Scientist: What surface does this nanobody cover on its target, a formyltransferase family protein from Helicobacter pullorum?

The target is: MLFPHRPYSKKSVSAESIAIRHRIPYRRCLSDMEIDGECDVYLVAGSNILSKKCVESKRIINAHPGIIPMVRGLDSFKWAIYEDKPLGVTLHYLSEETDKGEIISIMQTFIYEGDTIETLARRHYENEIYMLSNFLFYLENPTNYFVGIQECESKRRMGIVIEREMLNKVPLYVQRWKV

The starting nanobody is: QVQLVESGGGSVQAGGSLRLSCAASGNIDKMFAIGWFRQAPGKEREGVAALFTFVDSTYYADSVKGRFTVSLDNAKNTVYLQMNSLKPEDTALYYCAAARNLGSGGTFSPSDMNYWGQGTQVTVSA

Folding the sequences together gives this model.
């Protein structure tokens, strides 16, 4: 991996510390099979791949860093740049049998003159956070854009050779897609 | 900049058909949405049919579903509206419009459009 697509900070505050500060219940689980409770909806905010049983038994919302169905799977931010596709975040329900109709909303990540891979990655990640933080708004105002959306193949993690090519494409990608 | 020029409007009797064309100058394949609005006298402009090109999806107003078909010819940089089984209520000035960005709220709304054509009149007589 030549470039991590999400910003990292070694001085970040732990989830437990945040929960204590805001008096939110906190529990550490060893696996997703230990998740209990009877919430109407669950949010994914940075997890490993969830088990089939967990996904089938719960209504789980995820903010995917690609425009579904156009860009699915791992490294969607990088694949969008490599394949010359627009950037966007998709708020959707998780499902093993996900087809059309599972999408809640899509937010475009705008591209501006002077953007670099770093500024794009940060803006894109901030859009992921914004959609998850405001998920109730999107549930109350669902989009109709996506009726009849076709399936596309899910992407695997980008190999280092393709990642280098993707990084070289960034200047032209910005010129092509800038607002 | 993108320029949109409509053609194909005219007068037709109820039950007839018309095909509207919208020729685009500029890069239409980078638009999130392109399609058709209409405005009848004394009414607000309303969305009729659209292509959401990046998600390969279509929109149709309930009043035209099954009768109107929107399509795109990328080679000619032209979007079409095939209007069949026309009714007097379809009488309006029809506008081609395109959005370069995804609109908030996920609807096909005039406020989300960046480019507009001048309009072509469709008149359907009883």

Colleague: Mostly loops, with some strand and helix, including target Met70, Pro86, Gln108, Tyr145 and Trp177. Numbering is sequential along each chain, without an antibody scheme. All structures and binding outcomes here are computer predictions, not measurements.

Scientist: The first step pairs S57T with G106L. Binder Ser57 hydrogen-bonds to the target backbone at Tyr145 and Val147, while Gly106 grazes that loop. If built, would this variant beat its parent, the best design so far?

Colleague: Probably not; it would fall short. No reliable pose emerges, so neither mutation can be singled out.

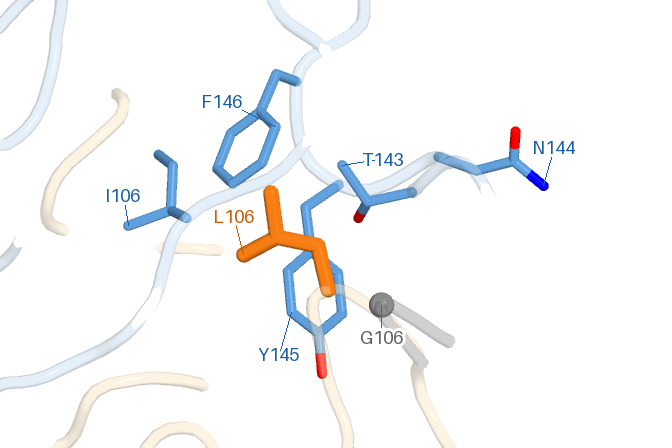
G106L overlaid on the parent's pose near target Asn144 and Tyr145, with the old side chain gray, the new orange and the target blue. Dashes in these pictures mark polar contacts in a single prediction; the description keeps to bonds found in a majority of the models.

Scientist: In CDR1, Phe32 rests against target Ile67, Pro86 and Gln108. Is the F32W variant expected to bind less well than the parent?

Colleague: No, it is predicted to bind better, and it becomes the parent. Tryptophan keeps those partners, and its larger ring plausibly covers them more fully.

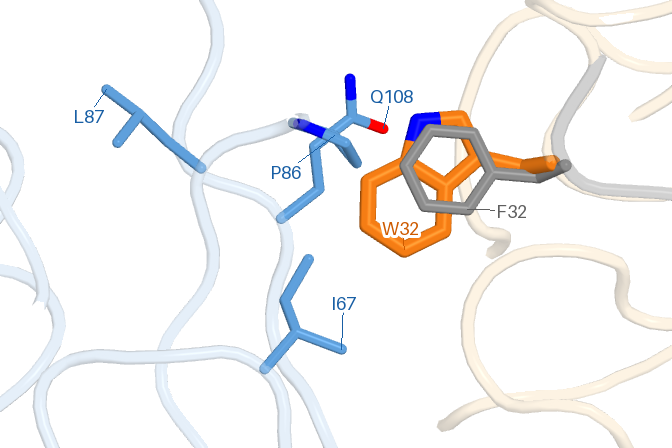
F32W beside target Ile67, Pro86, Leu87 and Gln108.

Scientist: Next come F54G, N101Q and G106I. Binder Phe54 nestles against target Met70, Pro86 and Trp177. Binder Asn101 hydrogen-bonds to target Gln108, and Gly106 to target Asn144. Are these likely to harm binding?

Colleague: Yes, likely very harmful. The pose is uncertain; losing the aromatic ring may matter, but three mutations are confounded.

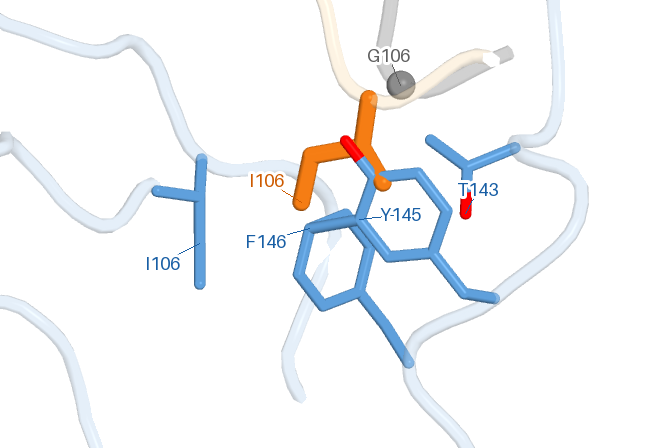
G106I overlaid on the parent's pose near target Ile106, Thr143 and Tyr145.

Scientist: Consider K30R, D56G and N101T. Binder Lys30 meets target Arg176 and Trp177, Asp56 brushes target Gln150, and Asn101 contacts target Gln108 and Phe110. Improvement or regression?

Colleague: A predicted improvement, and all three carry forward. Arg30 keeps the same neighbors, Gly56 skims target Phe146, and Thr101 lies against target Phe110 and Val179. Binder Arg100 gains a backbone hydrogen bond to target Gln108. The loops may settle better, though no single mutation earns the credit.

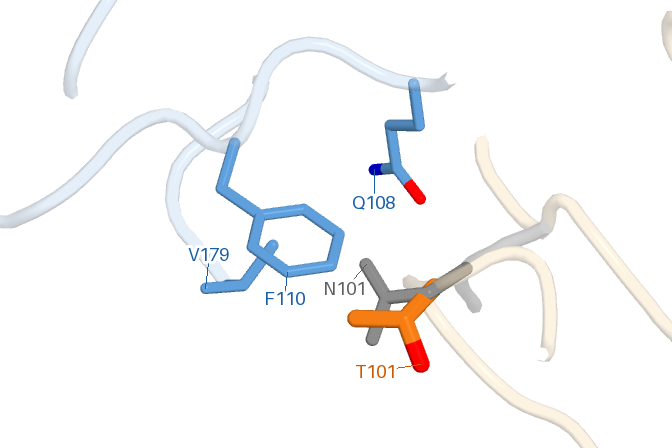
N101T beside target Gln108, Phe110 and Val179.

Scientist: Binder Arg30 lies against target Trp177 and the similarly charged Arg176. Is the reversal, R30K, expected to keep, gain or lose binding?

Colleague: Likely to keep it, so the parent stays. Lysine retains both contacts and forms a salt bridge with target Asp84, suggesting either long cation fits.

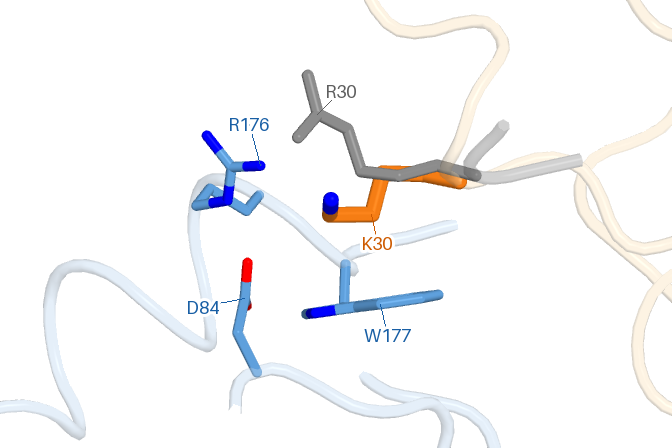
R30K beside target Asp84, Arg176 and Trp177.

Scientist: Binder Ser57 now leans on target Tyr145. In what direction, if any, would S57I move binding?

Colleague: It is predicted to stay put. Isoleucine also reaches target Thr143, apparently to little effect, and is not retained.

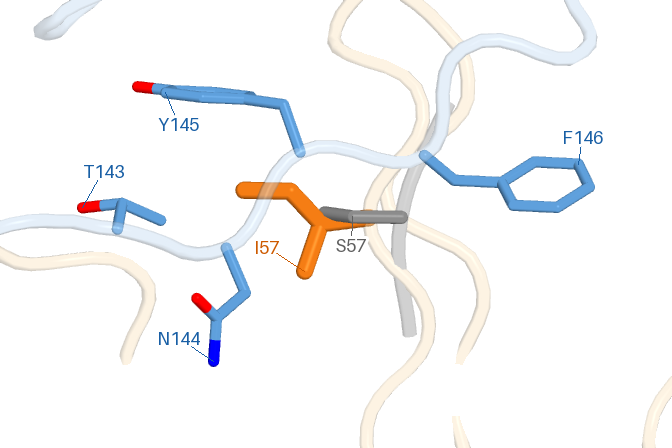
S57I beside target Thr143, Asn144 and Tyr145.

Scientist: Take S57Y with R100W. Ser57 touches target Tyr145; Arg100 touches target Val179 and bonds through its backbone to target Gln108. Would this variant beat the parent?

Colleague: Probably not; they'd be even, so the parent stands. Tyr57 adds a hydrogen bond to target Asn144, while Trp100 preserves arginine's contacts. Both positions seem tolerant.

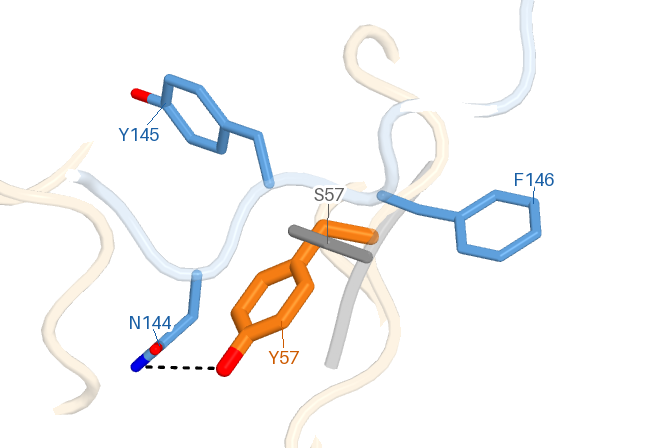
S57Y beside target Asn144, Tyr145 and Phe146.

Scientist: Now F52K and T53Q, in CDR2. Phe52 rests on target Tyr145, and Thr53 has no lasting target contact. Is this variant expected to bind less well than the parent?

Colleague: No, it is predicted to bind far better, and both mutations are kept. Neither new residue steadily touches the target, so their contacts don't explain it. Elsewhere, binder Arg30 gains a salt bridge to target Asp84, and binder Gly56 a backbone hydrogen bond with target Phe146. The effect may come through loop shape.

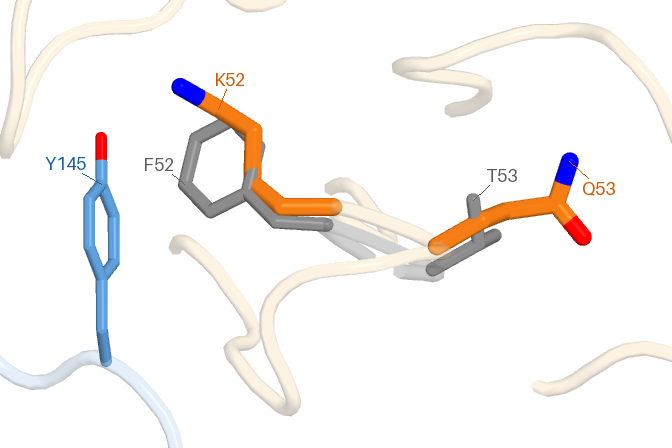
F52K and T53Q with target Tyr145.

Scientist: What about R30M with F54A? Arg30 holds that salt bridge, and Phe54 contacts target Met70, Pro86 and Trp177. Is harm likely?

Colleague: Yes, likely severe harm. Met30 cannot pair with target Asp84, and Ala54 reaches only target Pro86. Lost charge pairing and lost hydrophobic contact could both contribute.

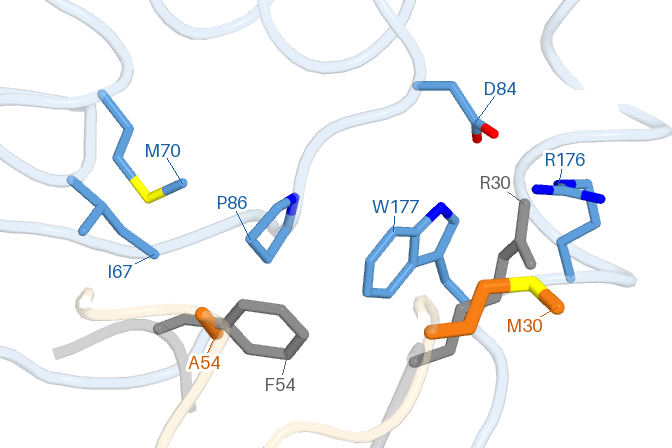
F54A and R30M with target Met70, Asp84, Pro86 and Trp177.

Scientist: This step combines F54W, R100L and L102I. Phe54 occupies its hydrophobic patch, while the backbones of Arg100 and Leu102 bond to target Gln108. Is it an improvement or a regression?

Colleague: A large predicted regression. The pose shifts, Trp54 loses target Trp177, and Leu100 loses its hydrogen bond, though Ile102 keeps its own. Binder Trp32 leaves target Ile67 and Pro86, perhaps displaced by Trp54, which touches both.

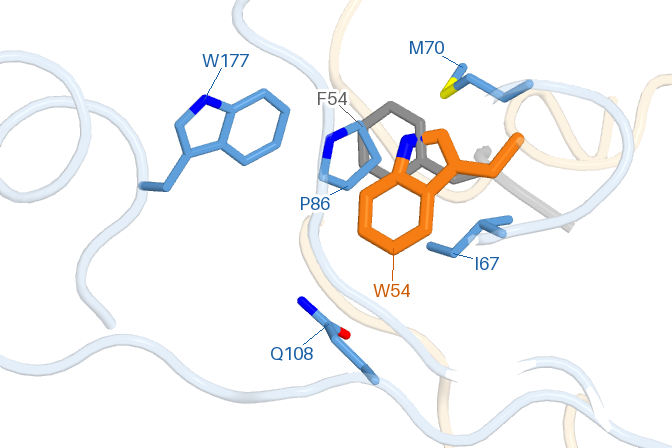
F54W beside target Ile67, Met70, Pro86 and Trp177.

Scientist: Back to R30K, now that binder Arg30 pairs with target Asp84. Should it keep, gain or lose binding?

Colleague: Likely to keep it. Lysine makes the same salt bridge, which probably explains the tie, although binder Gly56 loses its backbone bond. Arginine stays.

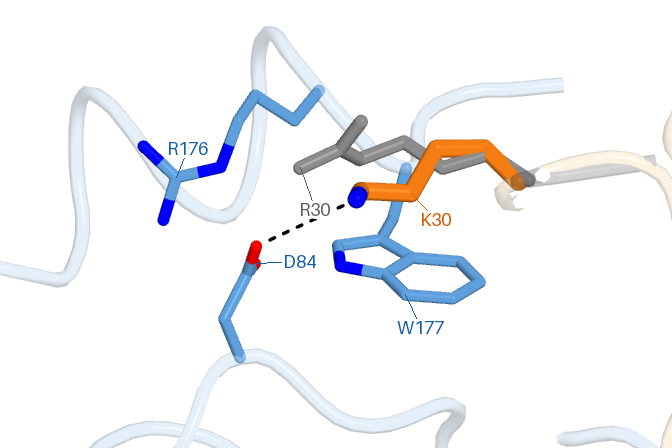
R30K with target Asp84, Arg176 and Trp177.

Scientist: Binder Phe54 spans target Met70, Pro86 and Trp177. Which way, if any, would F54I alone move binding?

Colleague: Downward, by prediction. Isoleucine keeps only target Pro86. Hydrophobicity alone seems insufficient without the ring's reach.

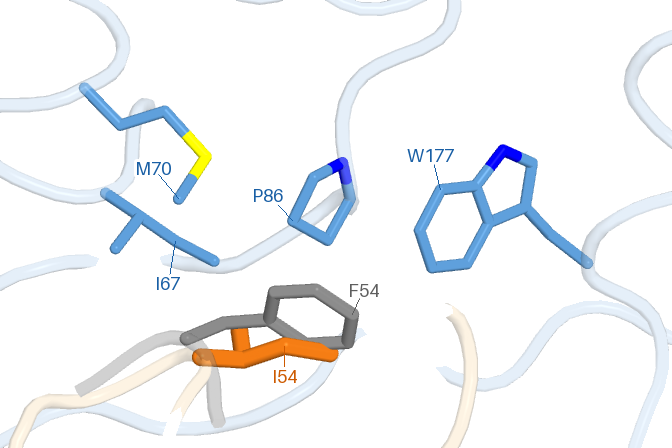
F54I beside target Ile67, Met70, Pro86 and Trp177.

Scientist: Suppose F54W, V55T and S57R are combined. Beside Phe54's patch, Val55 contacts target Ile106, Tyr145 and Phe146, and Ser57 hydrogen-bonds to target Asn144. Would that beat the parent?

Colleague: Probably not; it would fall far short. With no dependable pose, crowding at 54 or polarity at 55 remains a guess.

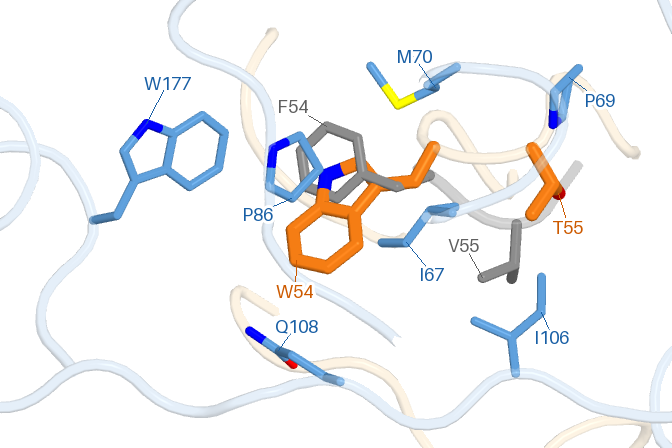
F54W and V55T with target Met70, Pro86, Ile106 and Trp177.

Scientist: F54P and L102S replace the ring against target Trp177 and a leucine whose backbone bonds to target Gln108. Would this variant be expected to bind less well?

Colleague: Yes, it is predicted to bind much less well. The binder cannot be placed reliably. Proline removes the aromatic face and constrains the backbone, either of which might hurt, and serine may contribute.

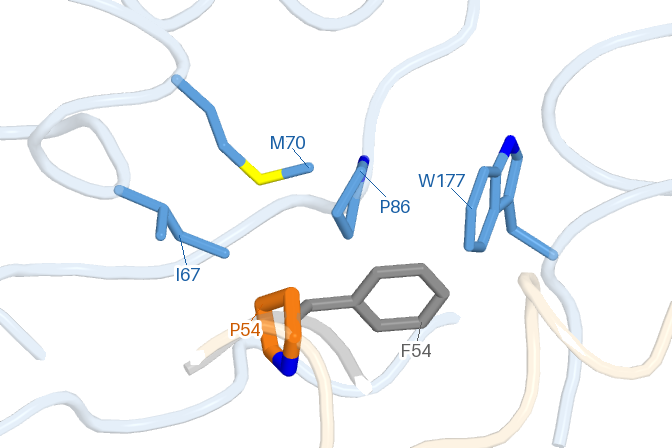
F54P with target Ile67, Met70, Pro86 and Trp177.

Scientist: And F54W by itself, enlarging the ring that meets target Met70, Pro86 and Trp177? Is that likely harmful?

Colleague: Yes, likely harmful. The pose shifts, and Trp54 trades target Met70 for Ile67 and Gln108. Binder Trp32 loses target Ile67, Pro86 and Leu87, suggesting the two tryptophans compete for space.

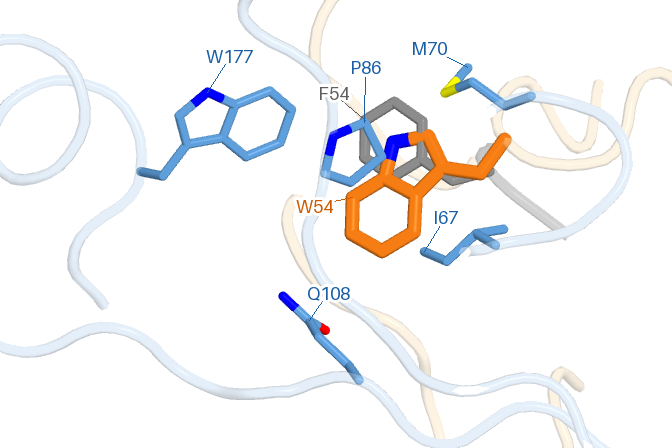
F54W among target Ile67, Met70, Pro86, Gln108 and Trp177.

Scientist: Consider T58V, R100Y and L102V. The old residues all make backbone hydrogen bonds, Thr58 to target Asn144 and the others to target Gln108. Does binding improve or regress?

Colleague: It is predicted to regress sharply. Both bonds to target Gln108 survive, but Val58 loses its bond, and binder Val55 and Ser57 leave target Tyr145. CDR2 may loosen, though the responsible mutation isn't isolated.

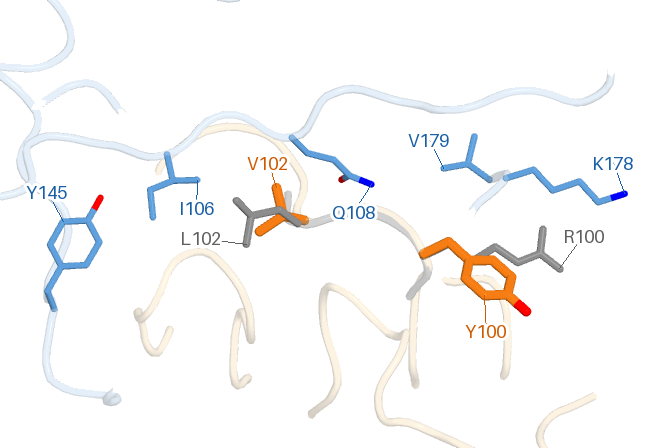
R100Y and L102V beside target Ile106, Gln108 and Val179.

Scientist: Which design comes out best overall?

Colleague: The one carrying K30R, F32W, F52K, T53Q, D56G and N101T, predicted to bind far better than the start, with a confidently modelled interface.

Its sequence is: QVQLVESGGGSVQAGGSLRLSCAASGNIDRMWAIGWFRQAPGKEREGVAALKQFVGSTYYADSVKGRFTVSLDNAKNTVYLQMNSLKPEDTALYYCAAARTLGSGGTFSPSDMNYWGQGTQVTVSA

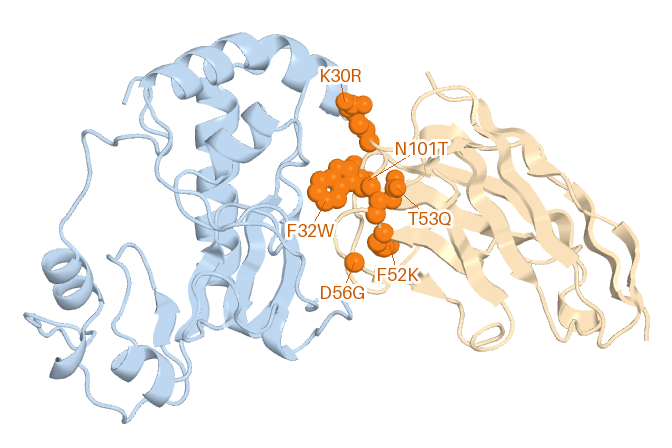
The final complex, with the target pale blue, the binder pale orange and side chains that differ from the start as orange spheres.

Scientist: So what does this target want from a binder?

Colleague: The predictions favor two aromatics sized to share target Pro86: tryptophan at binder position 32, also covering target Ile67 and Leu87, and phenylalanine at 54, reaching target Met70 and Trp177. Position 30 suits arginine or lysine, opposite target Asp84.

They also favor backbone hydrogen bonds, from binder Val55, Gly56 and Thr58 to target Phe146 and Asn144, and from binder Arg100 and Leu102 to target Gln108. Binder Thr101 covers target Phe110 and Val179, while binder Lys52 and Gln53 help as a pair, apparently indirectly.

Extra bulk at binder position 57 brings no predicted gain. Above all, avoid replacing binder Phe54: isoleucine and tryptophan each weaken predicted binding, and so does every combination tried that changes it.